A helix-borne phenylalanine, with methionines and polar residues as neighbors, marks the binding site considered here on SdhE, an FAD assembly factor from Gammaproteobacteria. The binder is a 122-residue nanobody. All structures and binding outcomes below are computed, and none has been measured.

Target sequence: MDEKQILWKCRRGTKELDMLMTGFLNNFYHTVSDTHKEAFVKLLSYEDPTIYDLVLNKISSKDIAVNEIADMIRNMSLDSR

Starting nanobody: QVQLVETGGGLVQAGGSLRLSCAASGNFRRILVMGWYRQAPGKQRELVAAIFSNGYTNYADSVQGRFTISRDNAKNAVYLQMNSLTPEDTAVYFCNARALSPSSNFEVTPYWGQGTQVTVSS

Structure prediction before any mutation:
Amino acid sequence: MDEKQILWKCRRGTKELDMLMTGFLNNFYHTVSDTHKEAFVKLLSYEDPTIYDLVLNKISSKDIAVNEIADMIRNMSLDSR
Amino acid sequence: QVQLVETGGGLVQAGGSLRLSCAASGNFRRILVMGWYRQAPGKQRELVAAIFSNGYTNYADSVQGRFTISRDNAKNAVYLQMNSLTPEDTAVYFCNARALSPSSNFEVTPYWGQGTQVTVSS
Repeated sequence: MDEKQILWKCRRGTKELDMLMTGFLNNFYHTVSDTHKEAFVKLLSYEDPTIYDLVLNKISSKDIAVNEIADMIRNMSLDSR
Repeated sequence: QVQLVETGGGLVQAGGSLRLSCAASGNFRRILVMGWYRQAPGKQRELVAAIFSNGYTNYADSVQGRFTISRDNAKNAVYLQMNSLTPEDTAVYFCNARALSPSSNFEVTPYWGQGTQVTVSS
């Protein structure tokens, strides 16, 4: 779980998702528990449409920690409806 | 801009308690996380506790069960209740907040307090 490898995985197919993933890594990743660090890496293993659906709470993961990370990322947006 | 003002530090005997407070002032922004870091002489600054806007908390292993982080939305404040203190807890404690930039939906700006000294005597 090299942080450089994680940063590479934060690069996404859209600017919005790229900025959200990179923003979480830079600002919150070091603040969360090891369980949540692992959940963030697991979230990054999904395809972009799945990440969007998780972050927007349209679907849920069986892994509770993934849902918690997704919720933190959703709360990063000024437009959090 | 946001300023963080820490209070509540001081000298306490081992086994004692202290409560740290940190209040945000200035032009309020959406604050995503607030927390406490500490730095002992000759050591790197380390996370003590954090509380996120969605209610999640995280604690360093060394303080789990002894320290409690909480927030007061009416006062825009965060608190650290420190119980069962030992000399190993002696450090400067810094309040930290991370808030969204007003110019972007994604840029986060960190804010730091000046720090408050906590000294635990044996």

Residues are numbered sequentially along each chain, without an antibody numbering scheme. Each step makes substitutions in the template, the best design so far, and is compared with it.

## Step 1: F52Y

Is the F52Y variant expected to bind worse than the template?

Prediction: Yes, worse. The binder's Phe52, in CDR2, sits against the target's Phe28, Thr31, Val32 and Met72. With tyrosine, no reliable complex emerges. The added hydroxyl may be hard to accommodate in this largely nonpolar patch.

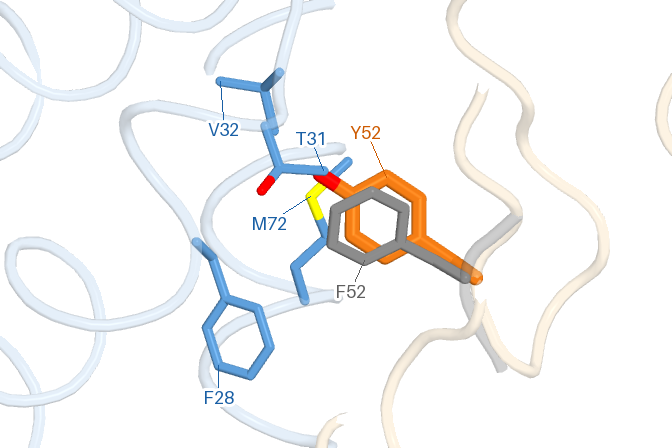
F52Y laid onto the template's pose, with the old side chain gray, the new one orange, and target Phe28, Thr31, Val32 and Met72 blue. Here and below, any dashes link polar atoms that lie close in one sampled model; the text follows the consensus of the predictions, so the two can differ.

## Step 2: R30H

Does R30H make a better or a worse binder in the model?

Prediction: A worse binder. Arg30 in CDR1 hydrogen-bonds to the backbone of the target's Asn75, whereas the histidine variant has no dependable placement. Histidine is shorter and mostly uncharged, so it may be unable to replace that bond.

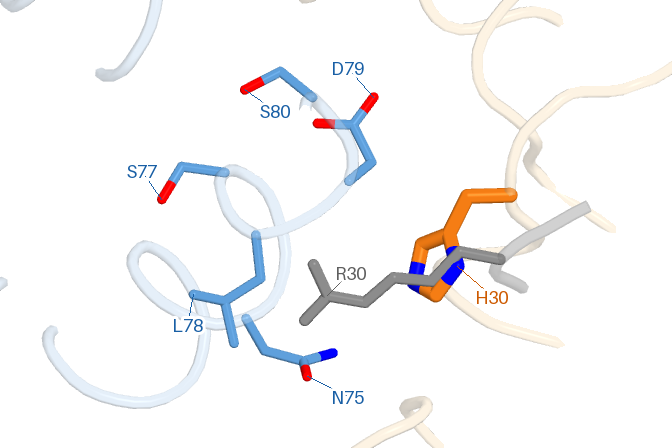
R30H with target Asn75, Ser77, Leu78, Asp79 and Ser80.

## Step 3: L32S

Does the L32S variant show enhanced predicted affinity?

Prediction: No, diminished. Leu32 in CDR1 rests on the target's Phe28 and Met76. With serine the binding mode becomes uncertain, probably because a small polar side chain covers these hydrophobic residues poorly.

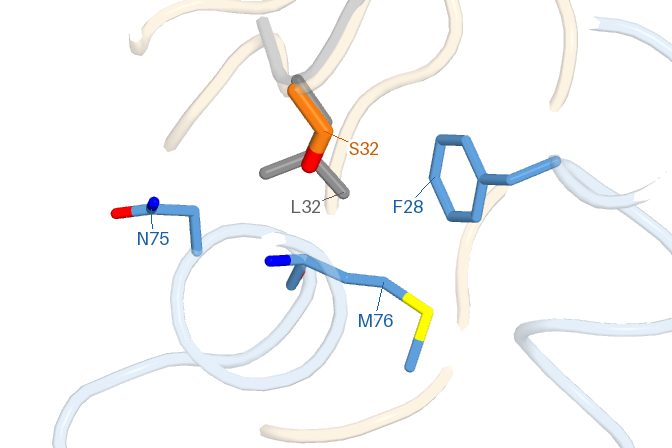
L32S with target Phe28, Asn75 and Met76.

## Step 4: R29Y+R98K+P102S+V108I

Does R29Y+R98K+P102S+V108I undermine the template's modelled binding?

Prediction: No, it builds on it greatly. In CDR3, Lys98 keeps arginine's hydrogen bond to the backbone of target Asn27 and its contact with Phe28. Ile108, like valine, lies against both residues. Tyr29 in CDR1 and Ser102 in CDR3 replace residues with no lasting contact; both graze the target's Leu78, and Tyr29 also brushes Ser80. The binder's Phe106 gains contact with target Met76.

Closer packing may explain the gain, but no single substitution can be credited. All four enter the template.

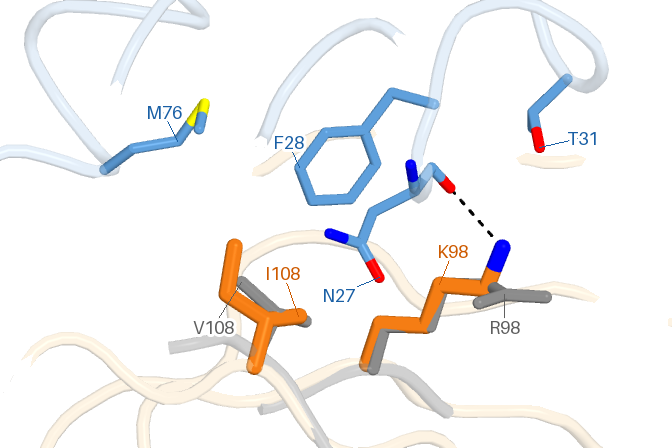
R98K and V108I with target Asn27, Phe28, Thr31 and Met76.

## Step 5: F52I+N58D+N105Y+F106Y

Is F52I+N58D+N105Y+F106Y expected to bind worse than the template?

Prediction: Yes, far worse, with no trustworthy pose. In CDR2, the variant removes the Phe52 ring and puts a charge at Asn58, which hydrogen-bonds to the backbone of target Thr31 and touches Val32 and Ser33. In CDR3, it enlarges Asn105, at the fringe of target Leu78, and adds a hydroxyl to Phe106, which meets Met19, Gly23 and Met76. Any of these could contribute.

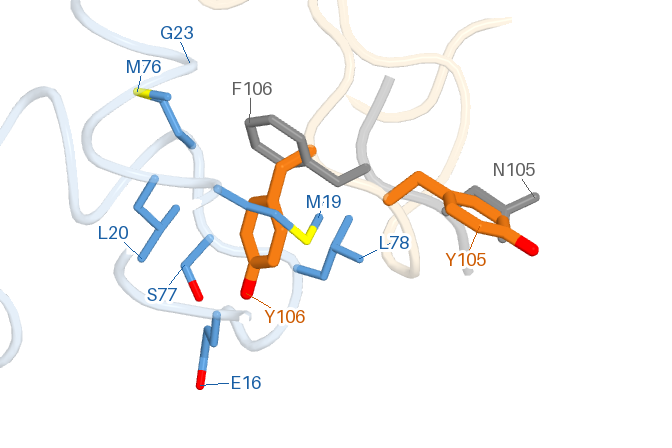
F106Y and N105Y laid onto the template's pose, with target residues including Met19, Met76 and Leu78.

## Step 6: L32T+F52Y+N58R+S103F

Does L32T+F52Y+N58R+S103F make a better or a worse binder in the model?

Prediction: A much worse binder, and its placement is unresolved. Threonine shortens the binder's Leu32, which covers target Phe28, Asn75 and Met76, and F52Y has already fared poorly alone. Arginine replaces the hydrogen-bonding Asn58, while phenylalanine adds bulk where Ser103 in CDR3 skims target Leu78. Their effects cannot be separated.

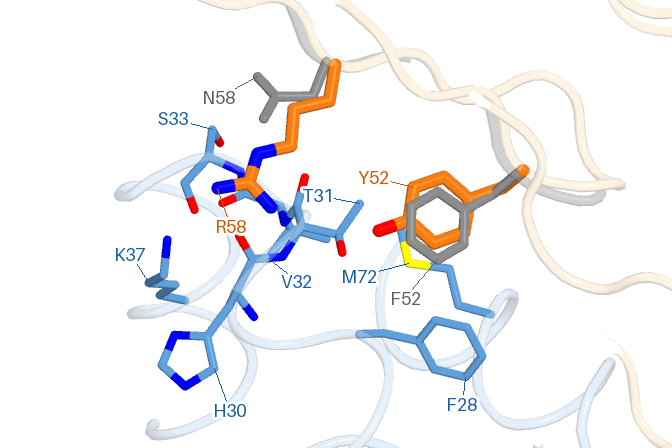
F52Y and N58R laid onto the template's pose, with target residues including Phe28, Thr31, Val32 and Met72.

## Step 7: F52L

Does the F52L variant show enhanced predicted affinity?

Prediction: No, sharply diminished. Leucine is hydrophobic, yet no convincing complex forms. Together with the tyrosine result, this suggests that the patch around target Phe28 and Met72 suits the particular shape of a flat, unsubstituted ring.

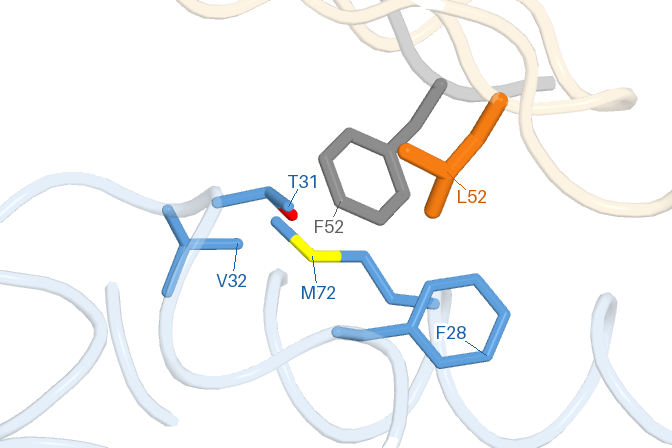
F52L with target Phe28, Thr31, Val32 and Met72.

## Step 8: V33A

Does V33A undermine the template's modelled binding?

Prediction: No, it improves it substantially. Alanine at this CDR1 position touches the target's Phe28 just as valine does, and the binder's Tyr29 now settles against target Leu78. The smaller side chain may let the loop seat more closely. V33A is carried forward.

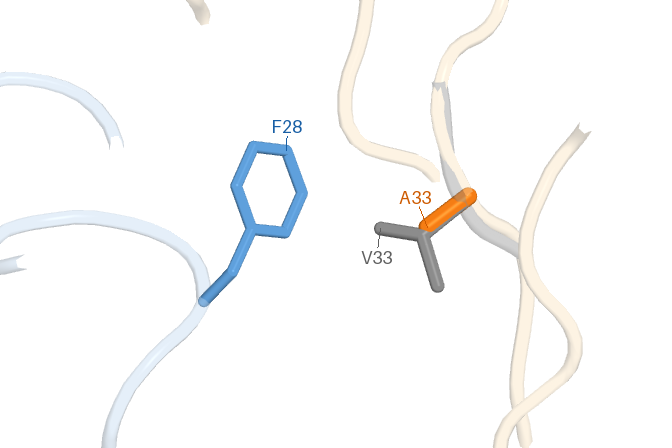
V33A with target Phe28.

## Step 9: A33I

Is the A33I variant expected to bind worse than the template?

Prediction: Yes, far worse. Isoleucine keeps the contact with target Phe28 and also reaches Thr31, but touching more is not the same as fitting better. Since alanine also outperforms valine, space here is probably tight.

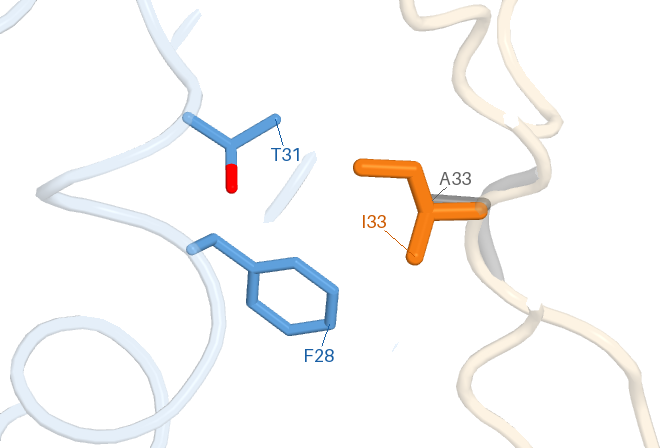
A33I with target Phe28 and Thr31.

## Step 10: N54T

Does N54T make a better or a worse binder in the model?

Prediction: A better binder. Asn54 in CDR2 hydrogen-bonds to the target's Asp71 and the backbone of Glu68, and touches Met72. Threonine gives up those bonds and nestles against Asp71 and Met72. Exposed hydrogen bonds compete with water, so a compact fit may be worth more here. N54T joins the template.

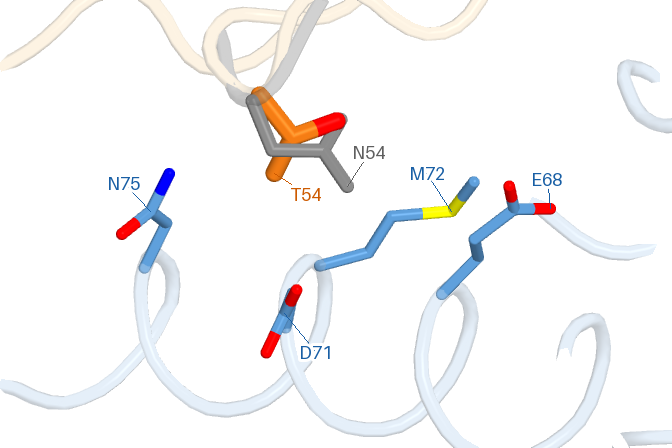
N54T with target Glu68, Asp71, Met72 and Asn75.

## Step 11: Y56F

Does the Y56F variant show enhanced predicted affinity?

Prediction: No, diminished. Tyr56 in CDR2 lies against the target's Val32, His36 and Met72 and hydrogen-bonds to the backbone of Ser33. Phenylalanine loses that bond and contacts Glu68 and Met72, while the binder's Thr54 picks up target Asn75. The hydroxyl seems to hold the ring in its favored position.

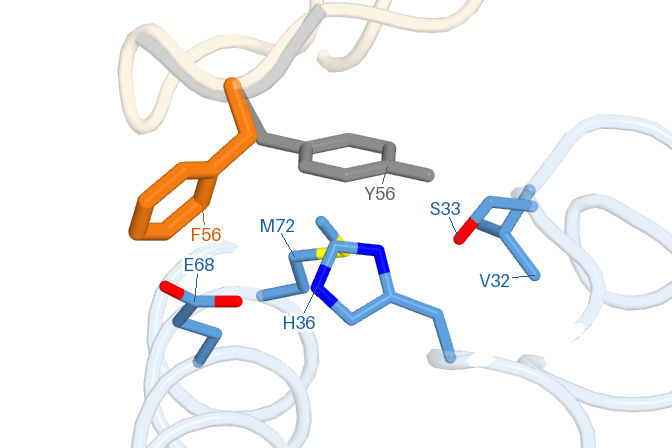
Y56F with target Val32, Ser33, His36, Glu68 and Met72.

## Step 12: F106N

Does F106N undermine the template's modelled binding?

Prediction: No, it keeps pace. Phe106 covers the target's Met19, Leu20 and Met76. Asparagine meets only Leu78, and the binder's Leu100 loses its own contact with that residue. The contacts do not explain why this costs so little. The template keeps phenylalanine.

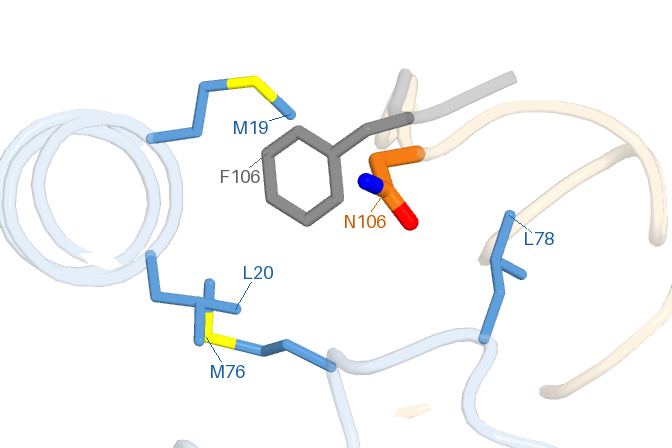
F106N with target Met19, Leu20, Met76 and Leu78.

## Step 13: F106P

Is the F106P variant expected to bind worse than the template?

Prediction: No, it is about equivalent. Proline retains target Met19 and trades Leu20 and Met76 for Leu78. With such different side chains tolerated, position 106 appears to contribute little that is specific. The template is unchanged.

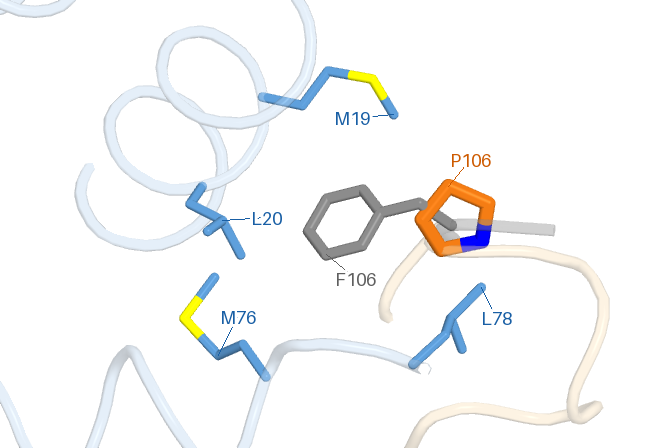
F106P with target Met19, Leu20, Met76 and Leu78.

## Step 14: L32I+F52Y+T54R+L100N

Does L32I+F52Y+T54R+L100N make a better or a worse binder in the model?

Prediction: A far worse binder, lacking a credible pose. The variant reshapes the binder's Leu32 beside target Phe28 and replaces compact Thr54 with a long, charged side chain. It also makes Leu100 polar where that CDR3 residue meets target Met76 and Leu78. F52Y is unfavorable by itself, so the other three cannot be judged individually.

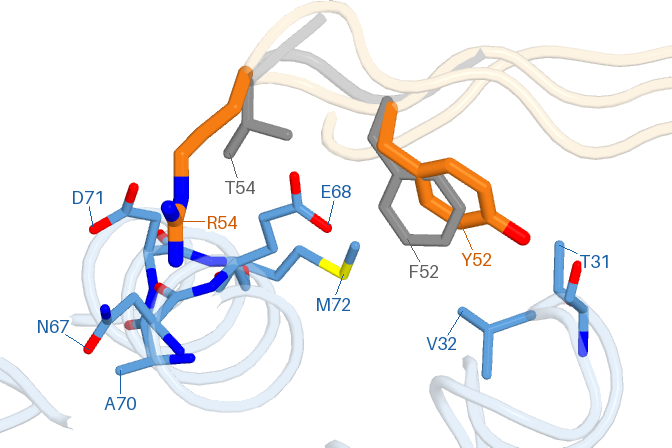
F52Y and T54R laid onto the template's pose, with target residues including Thr31, Val32, Asp71 and Met72.

## Step 15: A33I

With Thr54 now in the template, does A33I show enhanced predicted affinity?

Prediction: No, diminished. Isoleucine again adds target Thr31 to alanine's contact with Phe28, and the binder's Thr54 gains Asn75. These additions apparently fail to offset the crowding at position 33.

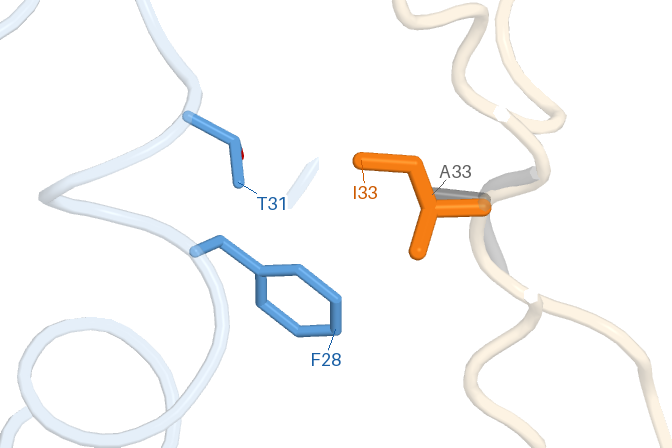
A33I with target Phe28 and Thr31.

## Step 16: F52Y

Does F52Y undermine the modelled binding of the current template?

Prediction: Yes, severely. This time the model does place the tyrosine, against target Phe28, Val32 and Met72 with a hydrogen bond to Thr31. However, the binder's Ser53 loses its hydrogen bond to target Asn75. Making room for the hydroxyl may shift CDR2, at a cost the new bond does not repay.

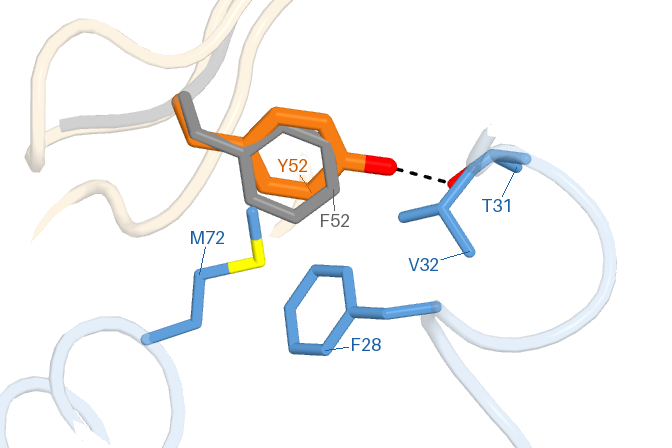
F52Y with target Phe28, Thr31, Val32 and Met72.

## Step 17: S103A+F106L+T109A+P110S

Is S103A+F106L+T109A+P110S expected to bind worse than the template?

Prediction: No, it is roughly equivalent. All four lie in CDR3. Leu106 keeps target Met19 and Leu20 and exchanges Met76 for Ser77 and Leu78. Position 103 still only grazes Leu78, and positions 109 and 110 make no steady contact before or after.

The binder's Tyr29 and Leu100 lose target Leu78, and Lys98 loses its bond to the Asn27 backbone. These contacts may be dispensable, or their loss may be offset. The template stays as it is.

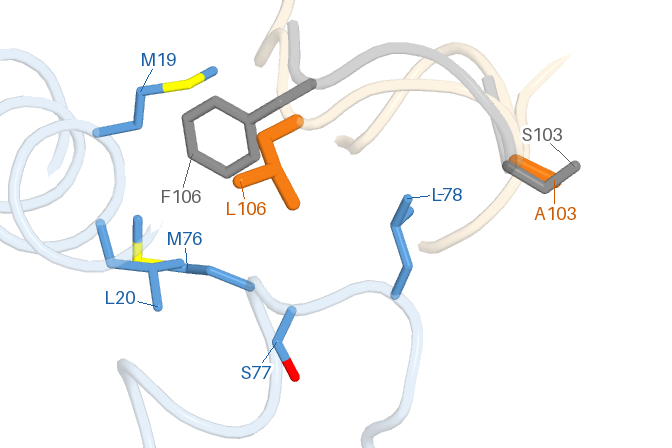
F106L and S103A with target Met19, Leu20, Met76, Ser77 and Leu78.

## Step 18: Y56D

Does Y56D make a better or a worse binder in the model?

Prediction: A much worse binder. Aspartate still touches target His36 and Met72, but loses Val32 and the bond to the Ser33 backbone, and brings a negative charge close to Glu68. The binder's Leu100 also loses target Leu78. Repulsion and the missing ring plausibly add to the cost seen with phenylalanine.

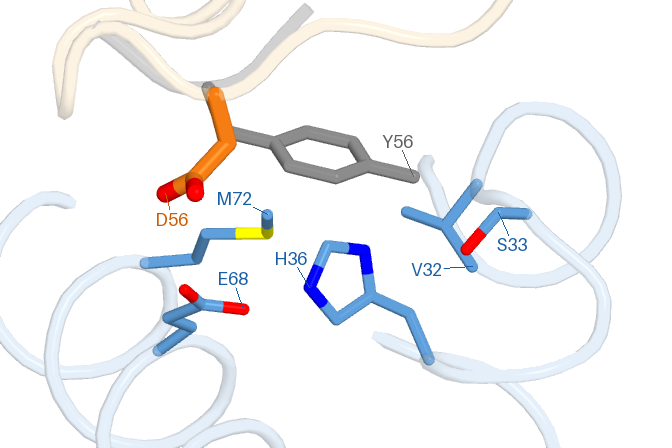
Y56D with target Val32, Ser33, His36, Glu68 and Met72.

## What the target wants

The best design comes from step 10 and carries R29Y+V33A+N54T+R98K+P102S+V108I. It is predicted to bind far better than the starting nanobody, with a confidently modelled interface.

Final nanobody: QVQLVETGGGLVQAGGSLRLSCAASGNFYRILAMGWYRQAPGKQRELVAAIFSTGYTNYADSVQGRFTISRDNAKNAVYLQMNSLTPEDTAVYFCNAKALSSSSNFEITPYWGQGTQVTVSS

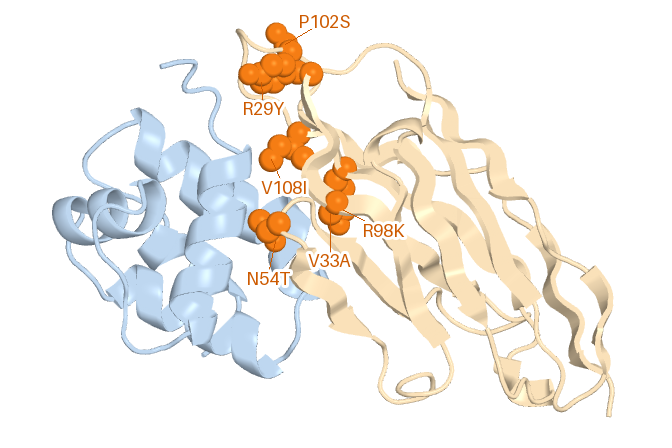
The whole final complex, with the target pale blue, the binder pale orange and side chains that differ from the start as orange spheres.

The predictions favor a close, mostly nonpolar fit around the target's Phe28, Met72 and Met76. On the binder, this means phenylalanine at 52, leucine at 32 and a small alanine at 33. Lys98 and Ile108 also meet Phe28, though their support comes only from a combined change.

Around that core, the favored binder residues are Arg30 for the target's Asn75 and Ser77 backbone, Thr54 against Asp71 and Met72, and Tyr56 with both ring and hydroxyl. Ser53 and Asn58 supply further hydrogen bonds but are not tested alone. Position 106 is permissive, and positions 103, 109 and 110 tolerate a joint change.

The predictions argue against tyrosine or leucine at 52, serine at 32, histidine at 30, branched bulk at 33, and either a lost hydroxyl or a negative charge at 56.